# Recognition of a helix and a strand in a DUF6894 family protein

A surface that sets hydrocarbon beside charge makes two demands of a binder. Nonpolar side chains must be covered closely enough to exclude water, while their charged neighbours must either stay hydrated or find new hydrogen-bonding partners. A DUF6894 family protein from an unclassified Methylobacterium posed this problem to a nanobody (VHH), at a site formed by a helix and an adjoining strand.

Target sequence: MRYFFDVHAGSLSDWDDVGIFVKDLDDAVSHATYMLAVVLGDIDRLGGDRHAVIMIRDSSGIPIATVKGHGREEPRVIFSLRR

Starting nanobody: QVQLQESGGGLVQAGGSLRLSCAASGSSASDLSVGWYRQAPGKQRELVAHSLVLGIRLYADSVKGRFTISRDNAKNTVYLQMNSLKPEDTAVYYCNANKVDGDPDDIDYWGQGTQVTVSS

All structures and binding outcomes described here came from computation, not from experiment. Residues are numbered sequentially along each chain, without an antibody numbering scheme. Each variant was made from, and compared with, the best design up to that point, called the template.

In the starting model, the binder's second complementarity-determining region (CDR2) supplied most of the interface. Its Leu52, Val53, Leu54 and Ile56 together covered the target's helical Tyr34, Met35, Val38, Val39 and Asp42. Binder Leu47, Leu58, Tyr59 and Lys64 met the strand around target Leu12 and Ser13. At the charged end of the helix, binder Ser33 hydrogen-bonded to target Asp42, and binder Asn98 rested against target Arg45.

## CDR2 across the helix and strand

The L52I variant was predicted to bind about as strongly as the template, which was retained. Binder Leu52 had touched target Val38, Val39 and Asp42. Isoleucine kept the latter two, and binder His50 gained a contact with Asp42. Moving the branch point of the side chain apparently redistributed the packing without improving it.

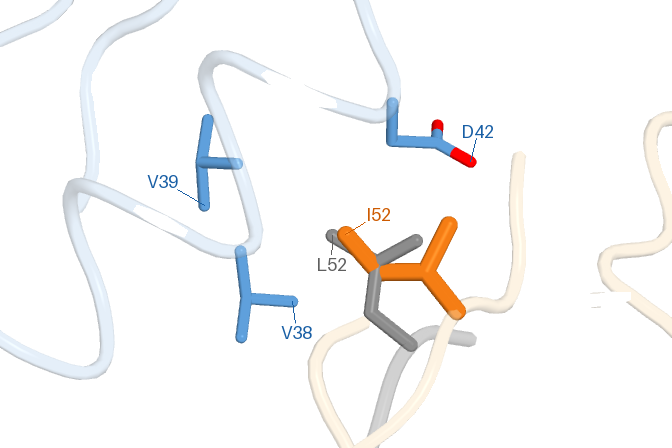
The L52I substitution, with the old side chain in gray, the new one in orange and target Val38, Val39 and Asp42 in blue. Here and below, any dashes link polar atoms that lie close in one sampled model; the text goes by what most predictions agree on, which may be fewer bonds.

The I56P variant's predicted engagement with the target faded. Binder Ile56 had lain across target Met35, Val38 and Val39, whereas the proline variant could not be placed reliably. Proline offers less reach, restricts the backbone and lacks an amide hydrogen, any of which could have disturbed this nonpolar contact.

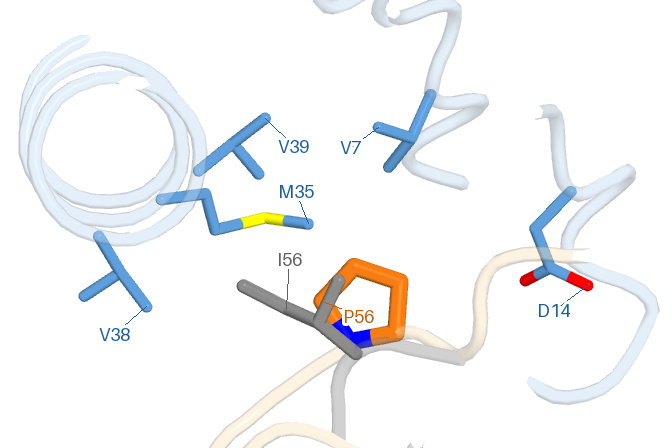
The I56P variant laid onto the template's pose, with target Val7, Asp14, Met35, Val38 and Val39.

L52F was predicted to weaken binding to the target. The leucine's contacts with target Val38, Val39 and Asp42 gave way to an uncertain binding geometry. Phenylalanine is also hydrophobic, so the likelier difficulty was fitting a broad, rigid ring so close to the helix.

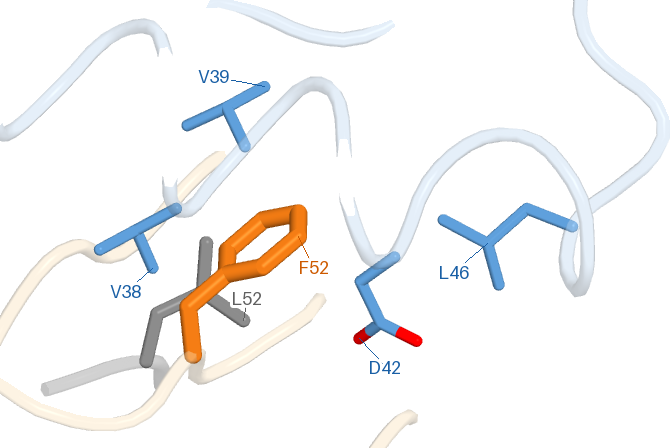
The L52F substitution beside target Val38, Val39, Asp42 and Leu46.

The computed effect of I56W on binding, judged against the template, was a reduction. No dependable arrangement emerged to replace the packing of isoleucine on target Met35, Val38 and Val39. With both proline and the much larger tryptophan disfavored, this patch seemed to suit an open aliphatic chain of moderate size.

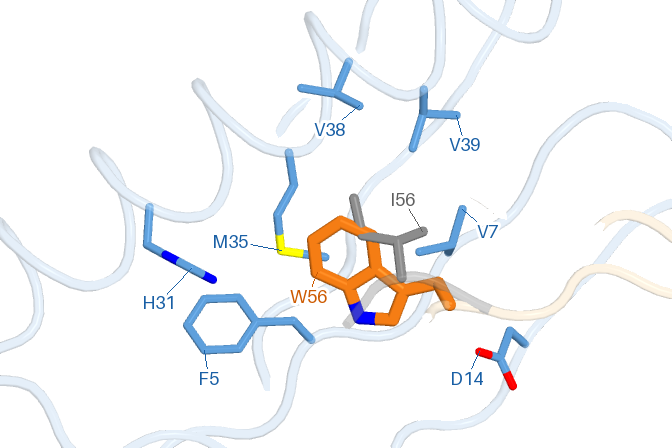
The I56W substitution among target residues including Phe5, Val7, Met35, Val38 and Val39.

With L58F, the complex was expected to form less readily. Binder Leu58 had fitted against target Val7, Leu12 and Ser13 on the strand side of the site, and the variant's position was poorly defined. A flat ring may have matched this aliphatic surface less well than the forked tip of leucine.

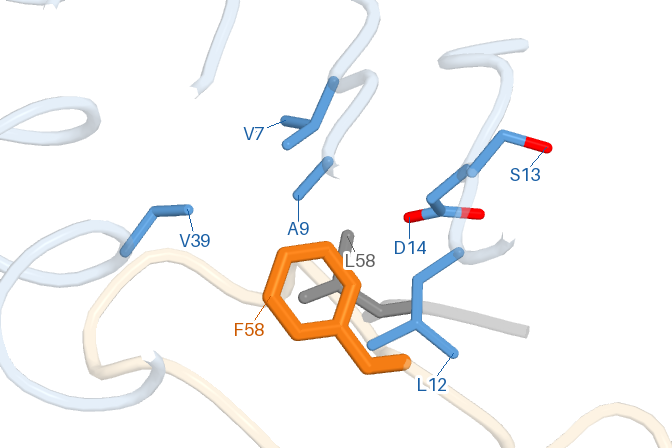
The L58F substitution with target Val7, Ala9, Leu12, Ser13, Asp14 and Val39.

## CDR3 at the charged end of the helix

Under D108W, the binder's predicted affinity moved downward. Binder Asp108 had only grazed target Arg45, and the tryptophan variant gave no trustworthy structure of the complex. So slight a contact explained little, although the added bulk or the loss of a negative charge near arginine could have mattered.

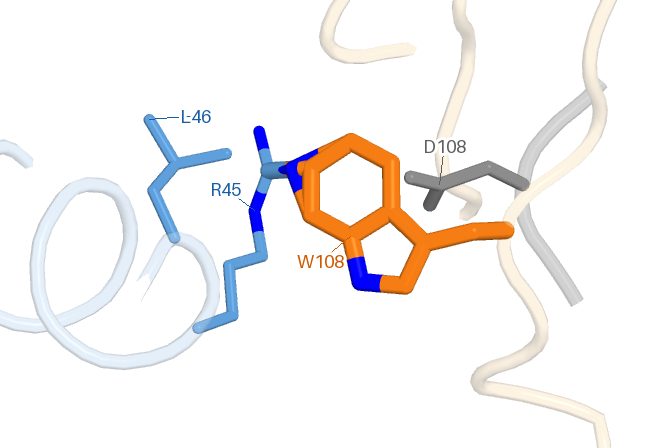
The D108W substitution near target Arg45 and Leu46.

The N98F variant was predicted to bind far more strongly, and it became the template. Where binder Asn98 had rested only on target Arg45, phenylalanine lay against both Asp42 and Arg45. A backbone hydrogen bond also appeared between binder Asp106 and target Arg45. Charged residues present methylene groups and flat faces as well as charges, and the ring plausibly exploited these surfaces better than a small amide could.

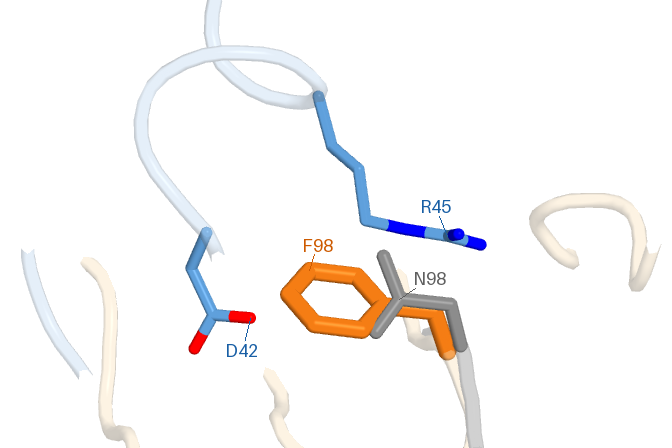
The N98F substitution against target Asp42 and Arg45.

## The flanks of the interface

The L54V variant's modelled engagement with the target diminished. In the Phe98 template, binder Leu54 reached target Tyr34, Met35 and Val38, but valine reached only Tyr34. Binder Leu52 also lost its contact with target Asp42, as did binder Val53 with target Val38. With these particular neighbours, the shorter side chain appeared to loosen the loop's fit along the helix.

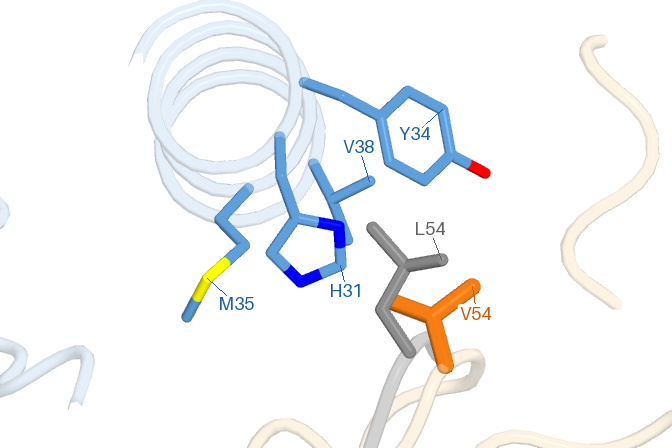
The L54V substitution beside target His31, Tyr34, Met35 and Val38.

D105G left predicted binding essentially unchanged and was not adopted. Neither aspartate nor glycine at this CDR3 position held a persistent contact with the target, which probably accounted for the indifference. The contact between binder Leu52 and target Asp42 lapsed here too, at no evident cost.

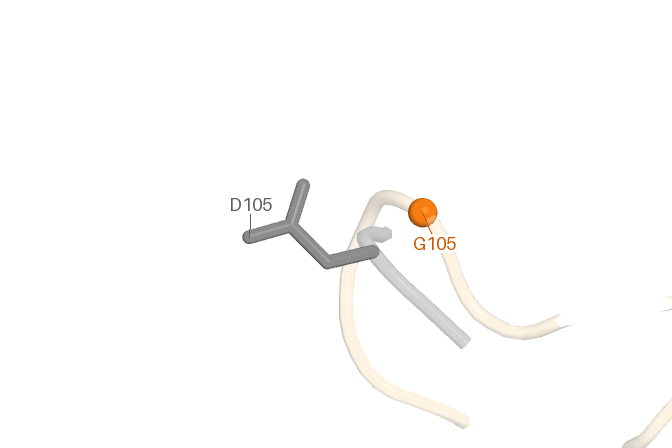
The D105G substitution, with no target residue near enough to be drawn.

The computed effect of L58V on binding was a large reduction relative to the template. Leucine had spanned target Val7, Leu12 and Ser13, and with valine the binder had no well-defined placement. Valine was presumably too short to fill the same space. Together with L58F, this suggested that position 58 needed a particular length and shape as well as hydrophobicity.

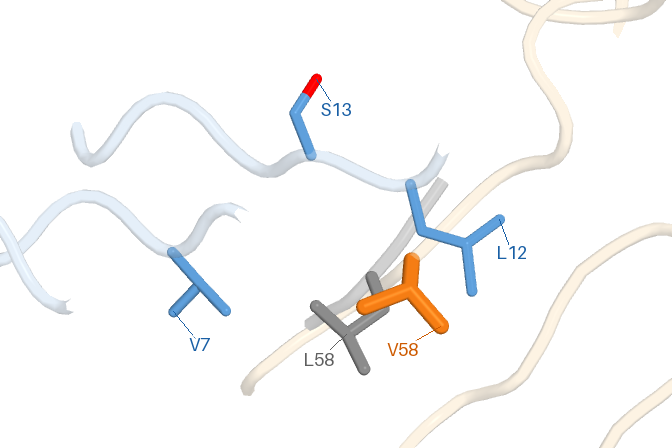
The L58V substitution facing target Val7, Leu12 and Ser13.

After R57K, the complex was expected to form less readily. Binder Arg57 in CDR2 had brushed target Ser13, Asp14 and Val18, while lysine brushed only the first two, and binder Leu52 again lost touch with target Asp42. Since the charge was conserved, the reach of the guanidinium group may have mattered, but these marginal contacts offered no firm explanation.

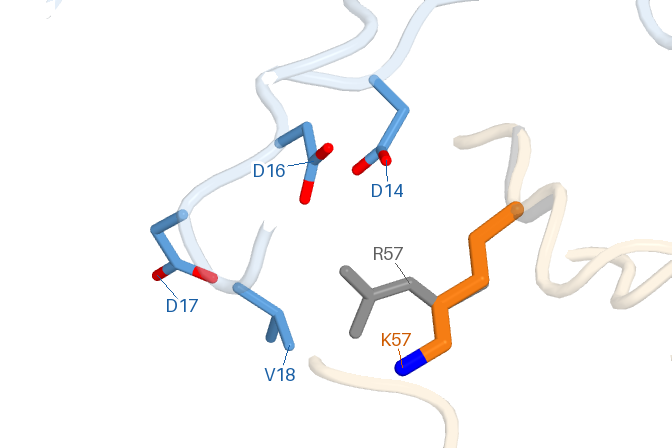
The R57K substitution near target Asp14, Asp16, Asp17 and Val18.

## Around target Asp42 and Arg45

Under L52T, the modelled affinity moved upward, and threonine joined Phe98 in the template. Like the leucine it replaced, Thr52 packed against target Val38 and Asp42. The gains lay nearby, where binder Ser33 and His50 both made hydrogen bonds to Asp42 that the preceding template lacked, and His50 packed against it as well.

A smaller, more polar residue probably gave these donors better access to the carboxylate. That seemed to outweigh the loss of packing by binder Val53 on target Val38 and by binder Leu54 on target Met35, along with a main-chain hydrogen bond between binder Asp61 and target Ser11.

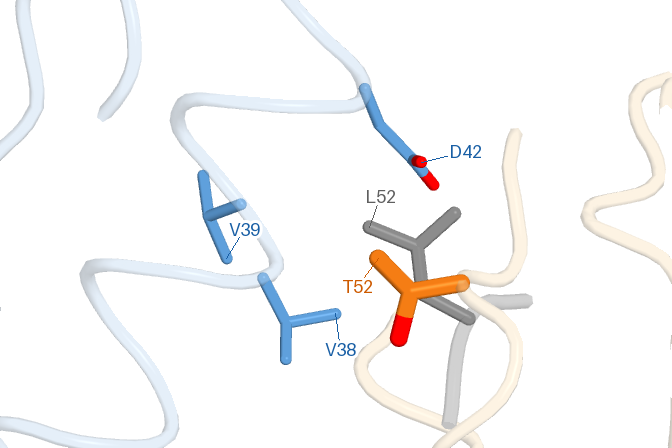
The L52T substitution beside target Val38, Val39 and Asp42.

The F98Y variant was predicted to bind far less strongly. Binder Phe98 by now covered target Asp42, Arg45 and Leu46. Tyrosine hydrogen-bonded to Asp42 but packed only against Arg45. Binder Lys99 also lost its backbone hydrogen bond to Arg45, and binder Tyr59 its contact with target Asp14. Satisfying the hydroxyl may have displaced the ring, with little return from a carboxylate that already had partners.

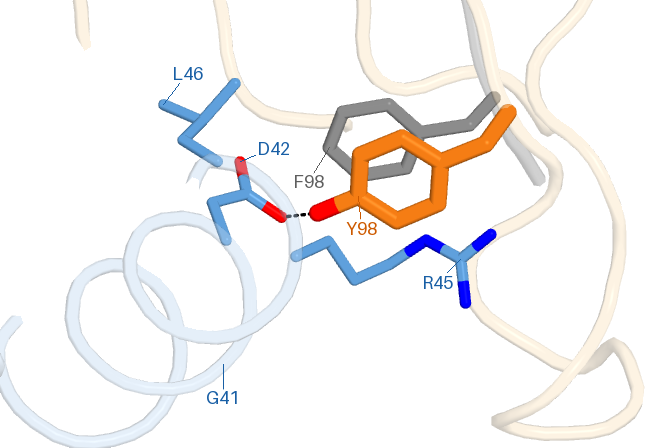
The F98Y substitution with target Gly41, Asp42, Arg45 and Leu46.

The D106E variant's predicted engagement remained steady, and the template stood. Binder Asp106 made only glancing contact with target Arg45 in this template, whereas Glu106 formed a backbone hydrogen bond to it. Such a bond does not require a particular side chain, and with the charge conserved the extra methylene apparently added little.

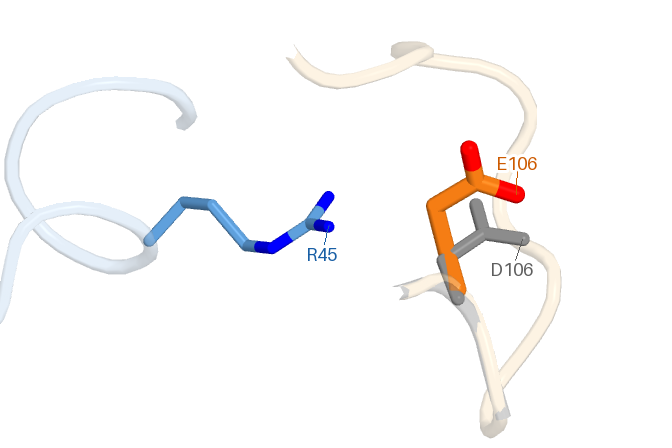
The D106E substitution near target Arg45.

## The tip of CDR2

V53A and L54V together strengthened predicted binding, and both passed into the template. Binder Val53 had only skimmed target Asp42, and alanine made no lasting contact. Position 54 went from touching target Tyr34 and Val38 to touching Val38 alone, and binder His50 ceased to pack against Asp42.

These losses did not explain the gain, though smaller side chains might have eased the turn of the loop. L54V had been unfavorable beside Leu52 and Val53, but here its neighbours were Thr52 and Ala53. Neither substitution was tested alone in this template, so neither could be given the credit.

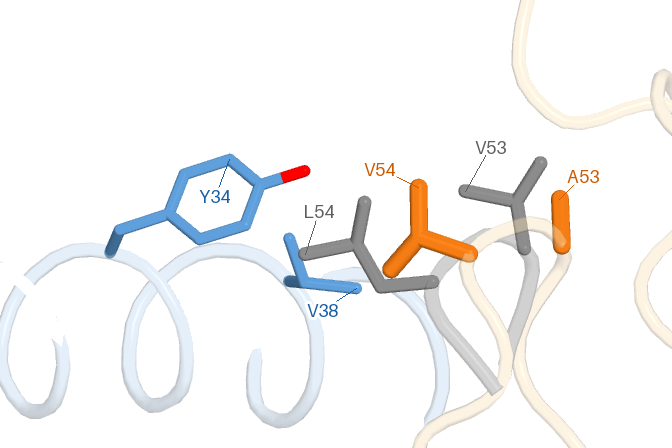
The V53A and L54V substitutions beside target Tyr34 and Val38.

## CDR3 along target Arg45

The computed effect of D108Q, judged against the new template, was neutral, and aspartate was kept. Binder Asp108 had formed a salt bridge with target Arg45, while glutamine hydrogen-bonded to that residue's backbone. Meanwhile binder Asp106 exchanged its backbone hydrogen bond to Arg45 for a salt bridge. The arginine thus still had a countercharge, which probably compensated for the substitution.

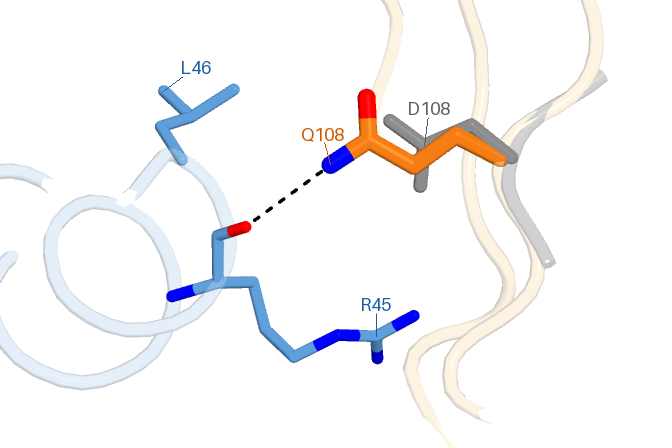
The D108Q substitution near target Arg45 and Leu46.

With K99R, the complex was expected to form about as readily, so lysine stayed. Either residue at binder position 99 made a backbone hydrogen bond to target Arg45. Exchanging one long cationic side chain for another evidently left that interaction undisturbed.

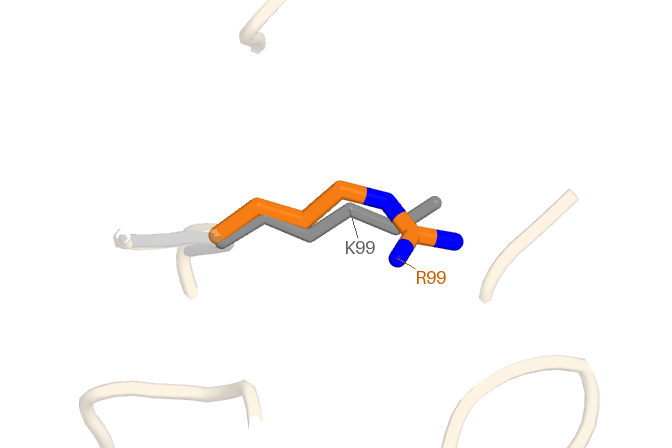
The K99R substitution, with no target residue close enough to appear.

Under F98Y, now in the template carrying Ala53 and Val54, predicted affinity moved downward. Tyrosine again hydrogen-bonded to target Asp42 and this time packed against both Asp42 and Arg45, but it lacked phenylalanine's contact with Leu46. Binder Thr52 lost its packing on Asp42, and binder Lys99 and Asp106 lost their backbone hydrogen bonds to Arg45. Both tyrosine variants therefore gave up the Leu46 contact and the Lys99 bond, suggesting that the hydroxyl was accommodated at the expense of the surrounding fit.

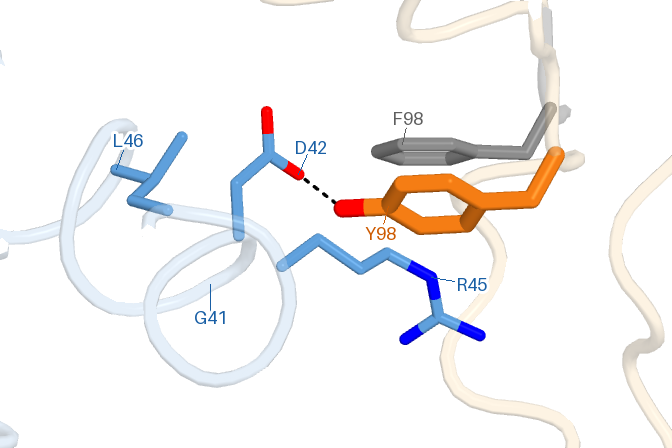
The F98Y substitution among target Gly41, Asp42, Arg45 and Leu46.

The I107E variant was predicted to bind about as strongly as the template and was not carried forward. Isoleucine and glutamate alike lay at the margin of target Arg45. The added negative charge formed no salt bridge, perhaps because it was poorly placed or because binder Asp108 already served that role.

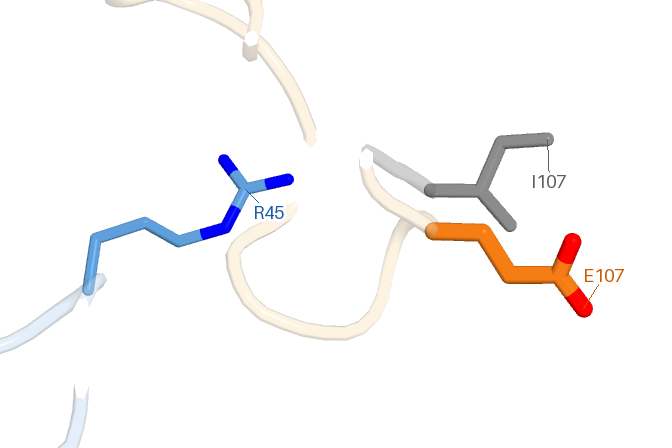
The I107E substitution near target Arg45.

## The interface as a whole

The best design carried L52T, V53A, L54V and N98F. It was predicted to bind far better than the starting nanobody, and its interface was modelled with confidence.

Final nanobody: QVQLQESGGGLVQAGGSLRLSCAASGSSASDLSVGWYRQAPGKQRELVAHSTAVGIRLYADSVKGRFTISRDNAKNTVYLQMNSLKPEDTAVYYCNAFKVDGDPDDIDYWGQGTQVTVSS

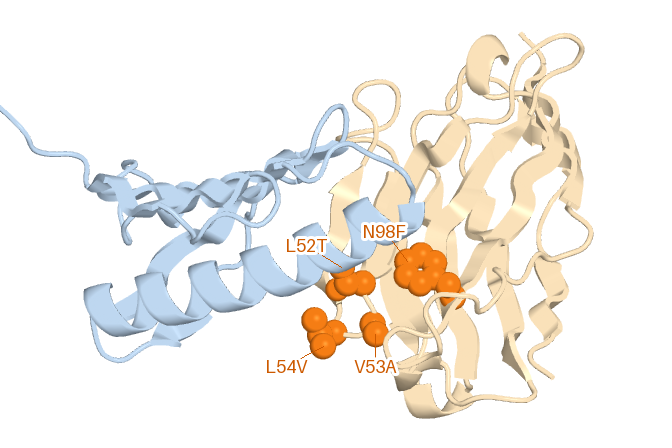
The whole final complex, with the target in pale blue, the binder in pale orange and the side chains changed by L52T, V53A, L54V and N98F as orange spheres.

On the nonpolar part of the site, the predictions favored closely fitted aliphatic side chains: binder Ile56 on target Met35, Val38 and Val39, and binder Leu58 on target Val7, Leu12 and Ser13. Alanine and valine were favored as a pair at binder positions 53 and 54, alongside Thr52. Binder Leu47 on target Leu12, and the hydrogen bonds from binder Lys64 and the Tyr59 backbone to target Ser13, were present at both start and finish, although these positions were never varied.

At the charged end, the predictions favored phenylalanine at binder position 98, lying across target Asp42, Arg45 and Leu46. They also favored a small, polar threonine at 52, with binder Ser33 and His50 hydrogen-bonding to Asp42. Target Arg45 was held by backbone hydrogen bonds from binder positions 99 and 106 and by a carboxylate that could come from either 108 or 106. The substitutions tried at 99, 105, 106 and 107 made little difference.

The changes to avoid, on these predictions, were aromatic bulk at binder positions 52, 56, 58 and 108, proline at 56, lysine in place of Arg57, a shortening of Leu58 to valine, and valine at 54 while Leu52 and Val53 remained. Tyrosine at 98 was disfavored in both templates tested, where its new hydrogen bond came with the loss of contacts around it.